An arginine projects from a loop beside a strand bearing leucines and a helix rich in alanines. Together they shape the site considered here, on a DUF302 domain-containing protein from Eikenella. Its partner is a helical minibinder of 65 residues. Every structure and every effect on binding is computed, not measured.

Target sequence: MTNPNHLILPSRFGFAETLAVLKQAFAAKQITLFAEIPHSALAAEHGLPLAPASLLIVGHPAKGTPLMQADLLLAAELPLKVLVYEQNGRVQVLYRRVLPLVAGRGLDAAETGAGQIDAATGALIAAALESVPG

Starting binder, the first running best: SRKELEEMSKELAEVFKDDPPEEIELAARGLVRYVSINYPSPDSFDEKLKLVRELIPEELKKLAQ

Backbone model:
């Protein structure tokens, strides 16, 4: 692990399929997809080369609001960010952890639930990437 | 490490408590792979999976209380 702020998992699916599987998993667990930032598609619209990359901005209001109540400026870092990208011919999913952000602001991580958010999000991503393609 | 496996097994149980056993098994295997990549340890995949398979039923029991 080279960046403690990120959790990374290789996908067994292609780029488009990984996005679809993750979106379905989030929807099934009532996690809102607030936005998708299709970085590589946007780059292609401008004739710029970029490896496949899309950022999913997802969240559950019940989990995110207590964090922002503890420190409103965490709203600049939320909702959760899940990046699907291709590197060295492999599709990977990167999740940006919240726990280090909370710790970096001097907040009590146990009181904010940040560790639980990171663990639940990681477990859901891991489960989604083990599913059988339908 | 075992700490991450324990924490994530608890959250996995809560997230998947209403899912069929075959989906929970797939999730457990995915969890072990995720932890193995992001939190390296000397434990094998099978050793980690054995632990997760023991922890998830315990956590599901607690949630049913």
């Amino acid at each position: 692990m080279t960046n403690p702020n990120h959790l990374i998992l290789p996908s067994r699916f292609g780029f488009a399929e990984t996005l679809a599987v993750l979106k379905q998993a989030f929807a099934a667990k009532q996690i809102t997809l607030f936005a998708e930032i299709p970085h590589s598609a946007l780059a292609a619209e401008h004739g710029l080369p970029l490896a496949p990359a899309s950022l999913l901005i997802v969240g559950h209001p019940a989990k995110g609001t207590p964090l922002m109540q503890a420190d409103l400026l965490l709203a600049a870092e939320l909702p959760l960010k899940v990046l699907v990208y291709e590197q060295n011919g492999r599709v990977q999913v990167l999740y940006r952890r919240v726990l280090p952000l909370v710790a970096g602001r001097g907040l009590d991580a146990a009181e904010t639930g940040a560790g639980q958010i990171d663990a639940a999000t990681g477990a859901l991503i891991a489960a989604a990437l083990e599913s059988v393609p339908g | 490490s075992r700490k991450e496996l324990e924490e994530m097994s608890k959250e996995l149980a809560e997230v998947f408590k209403d899912d069929p056993p075959e989906e929970i098994e797939l999730a457990a295997r995915g969890l072990v792979r995720y932890v193995s990549i992001n939190y390296p340890s000397p434990d094998s995949f099978d050793e980690k999976l054995k632990l997760v398979r023991e922890l998830i039923p315990e956590e599901l029991k607690k949630l049913a209380q």

## E11K + D19L

Binder Glu11, in helix 1, rests against target Gln116, while Asp19, in the following loop, forms a salt bridge with target Lys29. For the E11K + D19L variant, the predicted strength of binding shrinks sharply. No reliable pose emerges. Leucine cannot keep the salt bridge and lysine reverses a charge, so either mutation could be responsible.

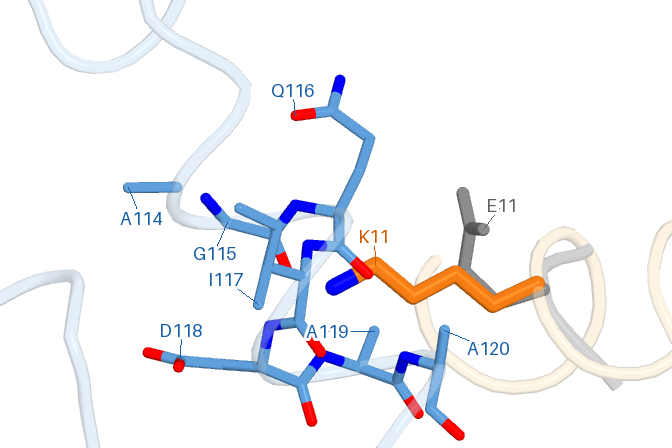
E11K is laid onto the earlier pose near target Gln116 and Ala119, with the old side chain gray, the new one orange and target residues blue. Each close-up shows one of several predicted models, with close polar atoms joined by dashes; the text counts only contacts that most of the models share.

## G30H

G30H adds a ring at binder Gly30, in helix 2, which only grazes target Ala126. Predicted binding deteriorates greatly versus the running best. The binder's placement becomes uncertain, perhaps because histidine has no room against the target helix.

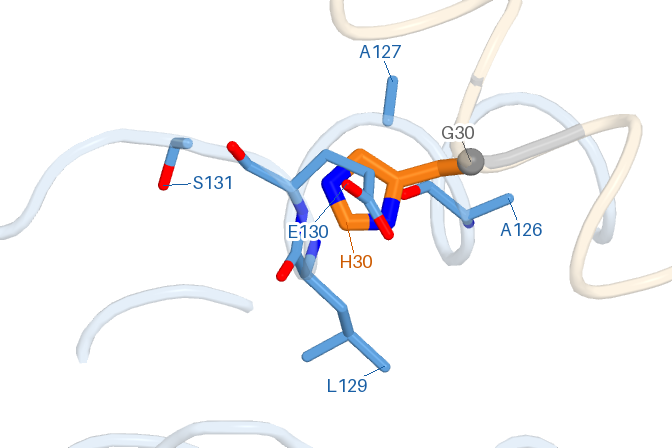
G30H is overlaid on the earlier pose beside target Ala126, Ala127 and Glu130.

## M8I + E11K

In binder helix 1, Met8 lies against target Ala119 and Glu11 against target Gln116. M8I + E11K is worth a look, because it severely impairs modelled binding. No dependable complex results. Isoleucine branches near the backbone and may fit poorly, but its effect cannot be separated from the charge reversal.

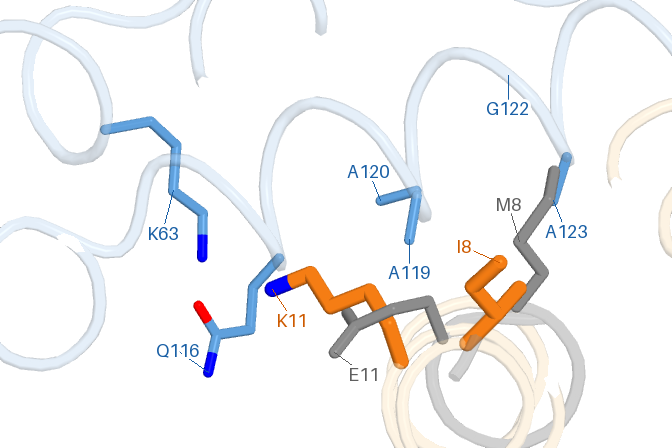
M8I + E11K appears with target Lys63, Gln116 and Ala119.

## G30I

G30I puts a branched hydrocarbon where binder Gly30 skims target Ala126. Predicted binding strength seems far lower than for the running best. The pose is unresolved, and crowding is again plausible, this time with a wholly nonpolar group.

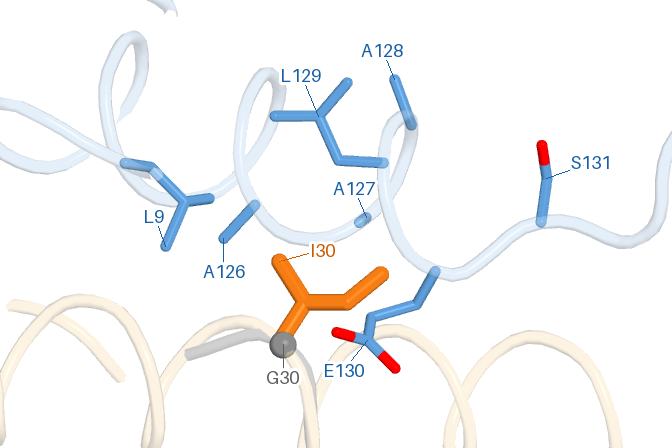
G30I is overlaid on the earlier pose near target Leu9, Ala126 and Glu130.

## G30V

Valine is a smaller replacement for binder Gly30, opposite target Ala126. For the G30V variant, the computed strength of binding shrinks steeply. No convincing pose is found, suggesting that this close approach depends on having little or no side chain.

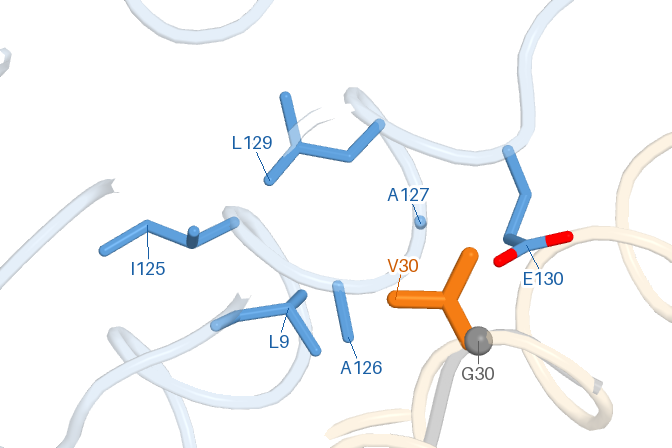
G30V is overlaid on the earlier pose near target Leu9, Ala126 and Ala127.

## E11D

E11D shortens binder Glu11, which meets target Gln116, while keeping its charge. Predicted binding deteriorates heavily versus the running best. The new contacts cannot be assigned with confidence. Aspartate suits helices less well and holds its charge nearer the backbone, either of which may matter.

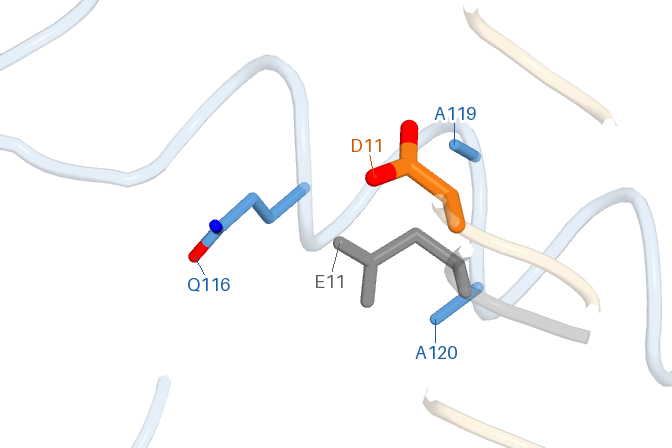
E11D is shown with target Gln116, Ala119 and Ala120.

## Y39D

Binder Tyr39, in the loop after helix 2, lightly touches target Arg97, the site's loop arginine. Y39D deserves attention, because it greatly impairs predicted binding. The binder has no trustworthy placement. An acid might seem a natural partner for arginine, but aspartate may lack the necessary reach.

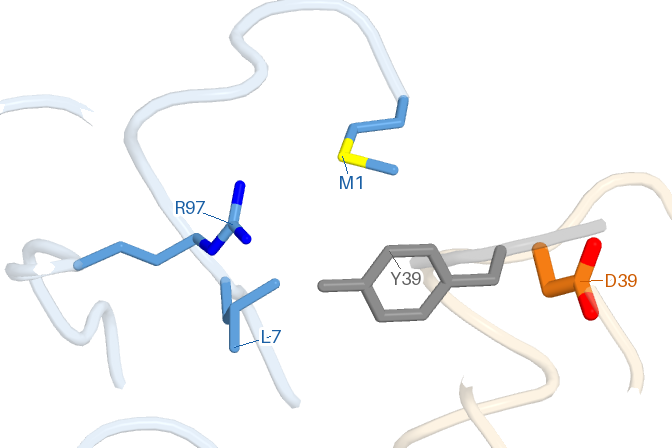
Y39D is overlaid on the earlier pose with target Met1, Leu7 and Arg97.

## N38M

Binder Asn38, at the end of helix 2, makes only glancing contact with target His6 and Leu7. Predicted binding strength for the N38M variant seems higher than for the running best, and the mutation is carried forward.

Met38 settles against target Pro4, Leu7 and Arg97, and binder Tyr34 also gains contact with that arginine. A flexible, nonpolar chain probably covers this patch better than a short amide, since even arginine offers a hydrocarbon stem.

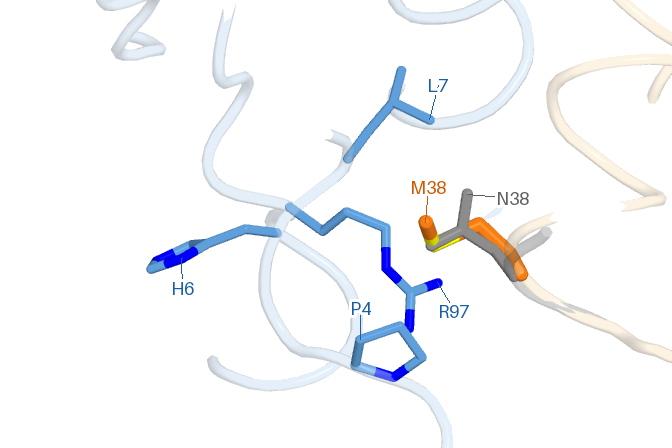
N38M is shown with target Pro4, His6, Leu7 and Arg97, the old binder laid onto the new pose.

## L31I

Binder Leu31, in helix 2, brushes target Ala119 and Ala123. For the L31I variant, the expected strength of binding shrinks drastically. No reliable pose remains. The two side chains are isomers, so the position of the branch probably matters.

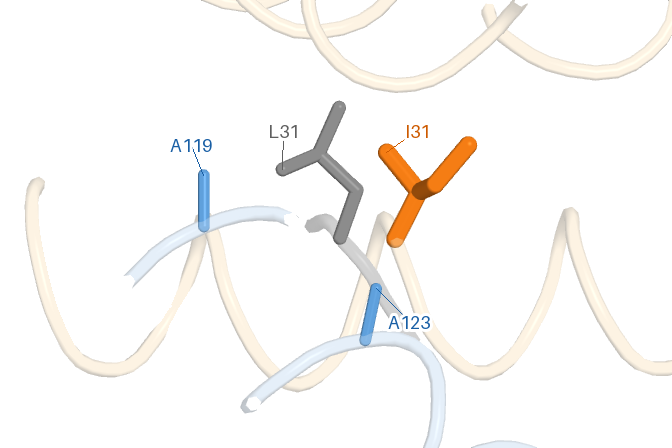
L31I is shown opposite target Ala119 and Ala123.

## L31F

L31F replaces the same binder leucine, near target Ala119 and Ala123, with an aromatic residue. Modelled binding deteriorates versus the running best, though less than with isoleucine. Phe31 presses on target Ala119, yet the closer contact brings no benefit. Leucine's shape appears to fit better than either alternative.

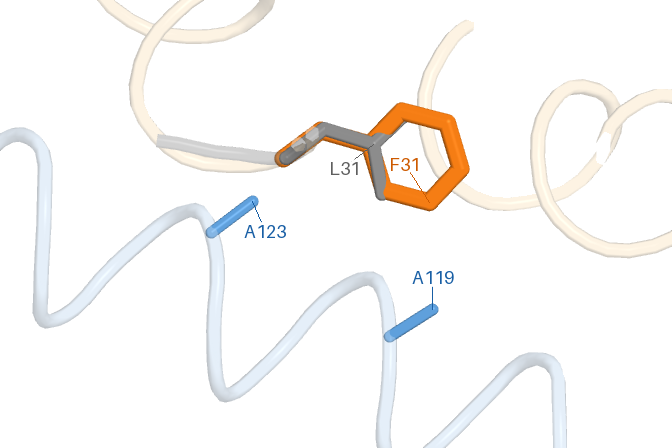
L31F is shown opposite target Ala119 and Ala123.

## V15L

Binder Val15, in helix 1, leans on target Lys29. V15L is worth a look, because it hardly moves predicted binding, and it is not retained. Leu15 keeps that contact and reaches target Leu124, but the added nonpolar contact apparently yields little net gain.

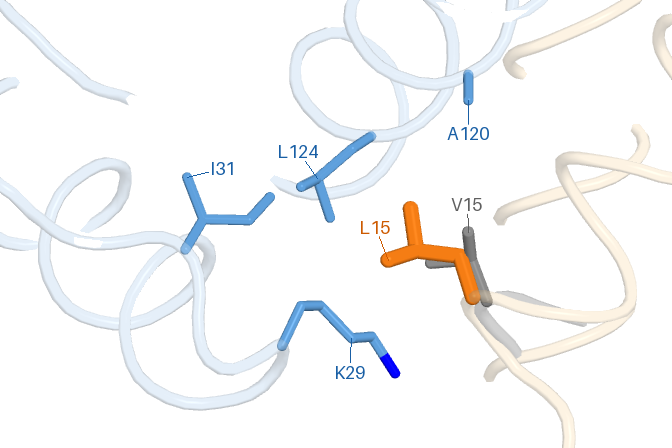
V15L appears among target Lys29, Ile31, Ala120 and Leu124.

## I37K

Binder Ile37, in helix 2, sits against Leu7 on the target strand. Computed binding strength for the I37K variant seems about level with the running best, so isoleucine stays. Lys37 touches target Leu7 and Leu9, its methylene groups probably standing in for the lost hydrocarbon.

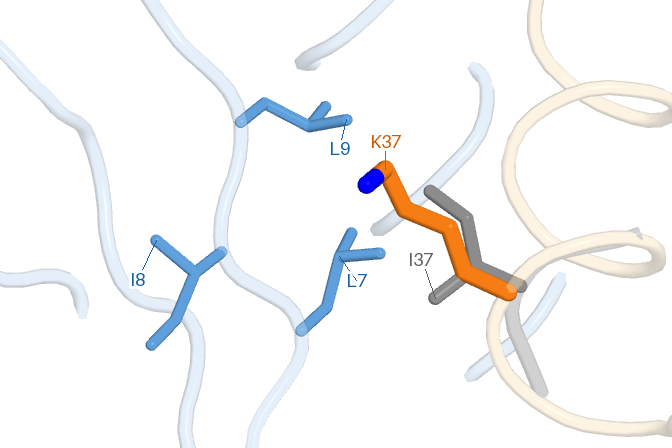
I37K is shown beside target Leu7, Ile8 and Leu9.

## V15M

Methionine offers a longer, unbranched replacement for binder Val15, next to target Lys29. For the V15M variant, the predicted strength of binding grows, and the mutation joins N38M in the running best.

Met15 spans target Lys29, Ala120 and Leu124. Leucine made no comparable contact with target Ala120, so methionine's reach and flexibility may explain the difference.

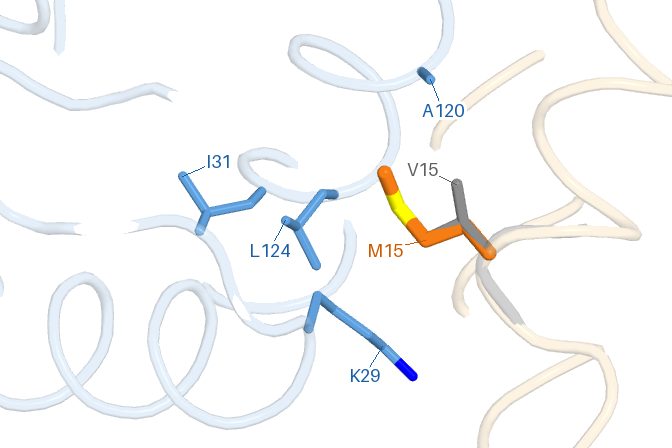
V15M appears among target Lys29, Ile31, Ala120 and Leu124.

## E11A + L60F

Binder Glu11 now forms a salt bridge with target Lys63 as well as touching target Gln116. Binder Leu60, in helix 3, has no lasting contact with the target. With E11A + L60F, predicted binding deteriorates versus the running best.

Ala11 retains target Gln116 but loses the bridge, Phe60 stays off the interface, and binder Leu12 loses its packing against target Ala123. The cost could come from the missing charge pair or from phenylalanine shifting the binder's helices.

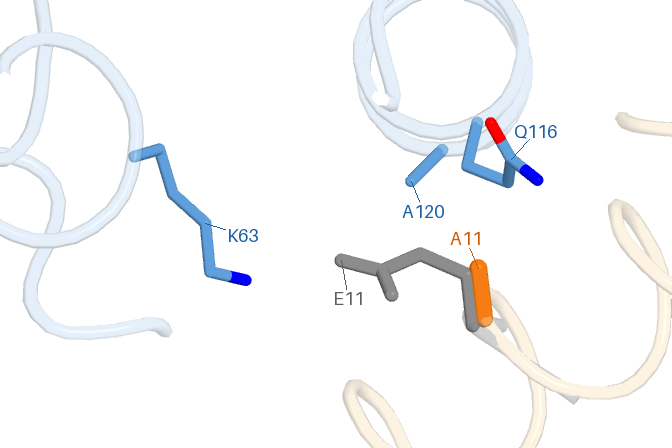
E11A is shown with target Lys63, Gln116 and Ala120.

## Y34W

Binder Tyr34, in helix 2, nestles among target Leu7, Arg97, Asp118 and Ala119 and hydrogen-bonds to the arginine. Y34W is instructive, because it strongly impairs computed binding.

Trp34 contacts target Leu7 and Gly122, without the hydrogen bond. Binder Glu7, Glu11 and Tyr39 lose their respective links to target Gln116, Lys63 and Arg97. Binder Met15 gains a backbone hydrogen bond to target Lys29, and binder Phe16 meets target Ala127. Such scattered changes suggest that the larger ring shifts the whole binder.

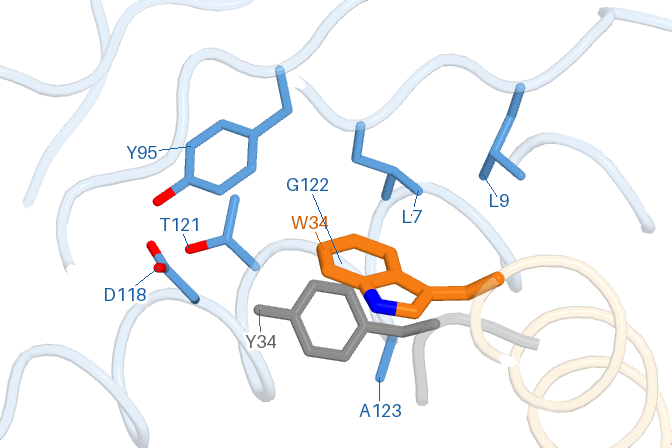
Y34W is shown with target Leu7, Asp118 and Gly122.

## M8G + E11A

M8G + E11A trims binder Met8, which covers target Ala119, and binder Glu11, which engages target Lys63 and Gln116. Predicted binding strength seems higher than for the running best, and both mutations are kept.

Gly8 scarcely reaches target Ala119, while Ala11 still meets target Gln116. Binder Glu7 gains contact with target Gly115, and binder Phe16 loses target Leu124. These contacts do not readily explain the gain, although less bulk may let helix 1 sit more comfortably. Neither mutation can be credited alone.

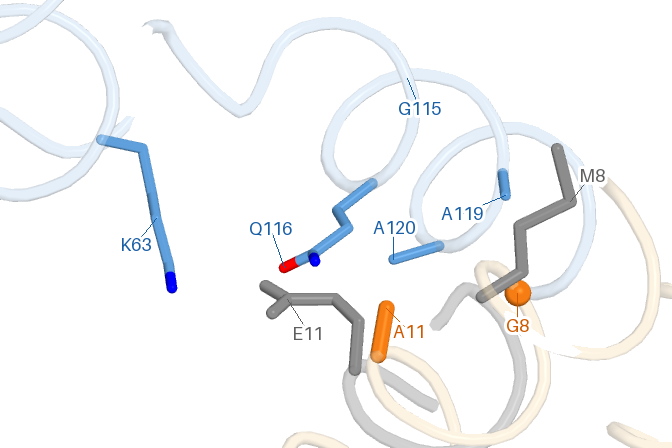
M8G + E11A appears with target Lys63, Gly115, Gln116 and Ala119.

## E7G + L12V

In binder helix 1, Glu7 rests on target Gly115 and Gln116, and Leu12 just reaches target Ala123. For the E7G + L12V variant, the modelled strength of binding grows, making this design the running best.

Gly7 only grazes target Gln116, Val12 brushes target Ala120 and Ala123, and binder Phe16 regains target Leu124. Together, the smaller residues may ease packing farther along the helix.

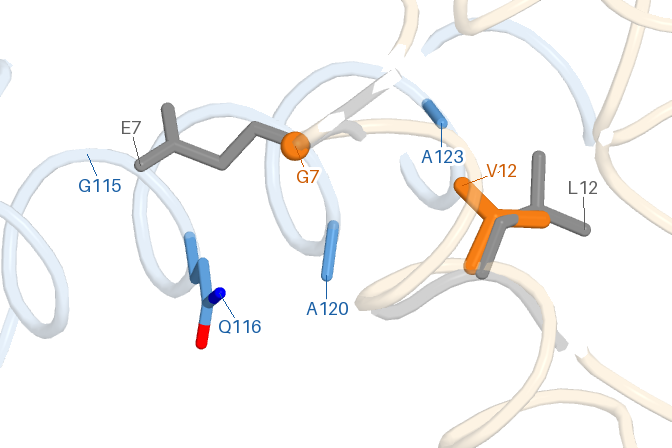
E7G + L12V appears with target Gly115, Gln116, Ala120 and Ala123.

## L31F + R33K

In binder helix 2, Leu31 skims target Ala119 and Ala123, while Arg33 lies on target Leu9 and forms a salt bridge with target Glu130. With L31F + R33K, predicted binding deteriorates sharply versus the running best, and neither mutation is kept.

Phe31 meets target Ala119 and Lys33 preserves both of arginine's interactions, so the contacts leave the loss unexplained. L31F was unfavorable alone, but in a different background, which leaves the share of R33K uncertain.

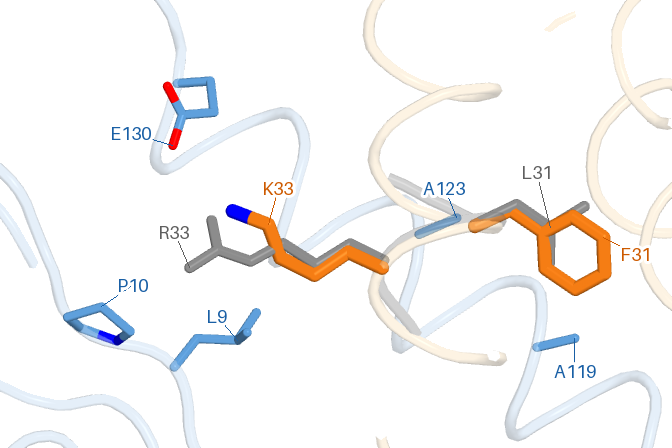
L31F + R33K appears with target Leu9, Ala119, Ala123 and Glu130.

## What the target asks of a binder

The best design overall carries E7G + M8G + E11A + L12V + V15M + N38M. It has a confidently modelled interface and is predicted to bind far better than the start.

Final binder: SRKELEGGSKAVAEMFKDDPPEEIELAARGLVRYVSIMYPSPDSFDEKLKLVRELIPEELKKLAQ

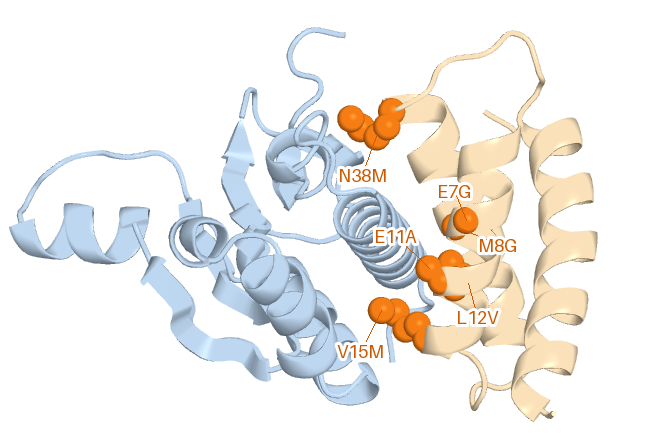
The final complex shows the target in pale blue and the binder in pale orange, with side chains that differ from the start as orange spheres.

Around target Arg97, the predictions favor hydrogen-bonding tyrosines at binder positions 34 and 39, with a flexible methionine at 38 that also covers target Pro4, His6 and Leu7. Binder position 37 accepts either isoleucine or lysine against the strand. In a second nonpolar patch, binder Met15 and Phe16 meet target Lys29 and Leu124, while binder Leu26 covers target Ala127. Salt bridges join binder Glu14, Asp19 and Arg33 to target Lys63, Lys29 and Glu130 respectively, though no design isolates their value.

Facing the alanine-rich target helix, the predictions favor modest bulk on the binder: glycine at 30, leucine at 31, and smaller residues at 7, 8, 11 and 12, whose benefit appears only in paired mutations. They argue against bulky or branched side chains at 30, isoleucine or phenylalanine at 31, tryptophan at 34, and aspartate at 11 or 39. Lysine at 11 is also suspect, although it is never tried alone.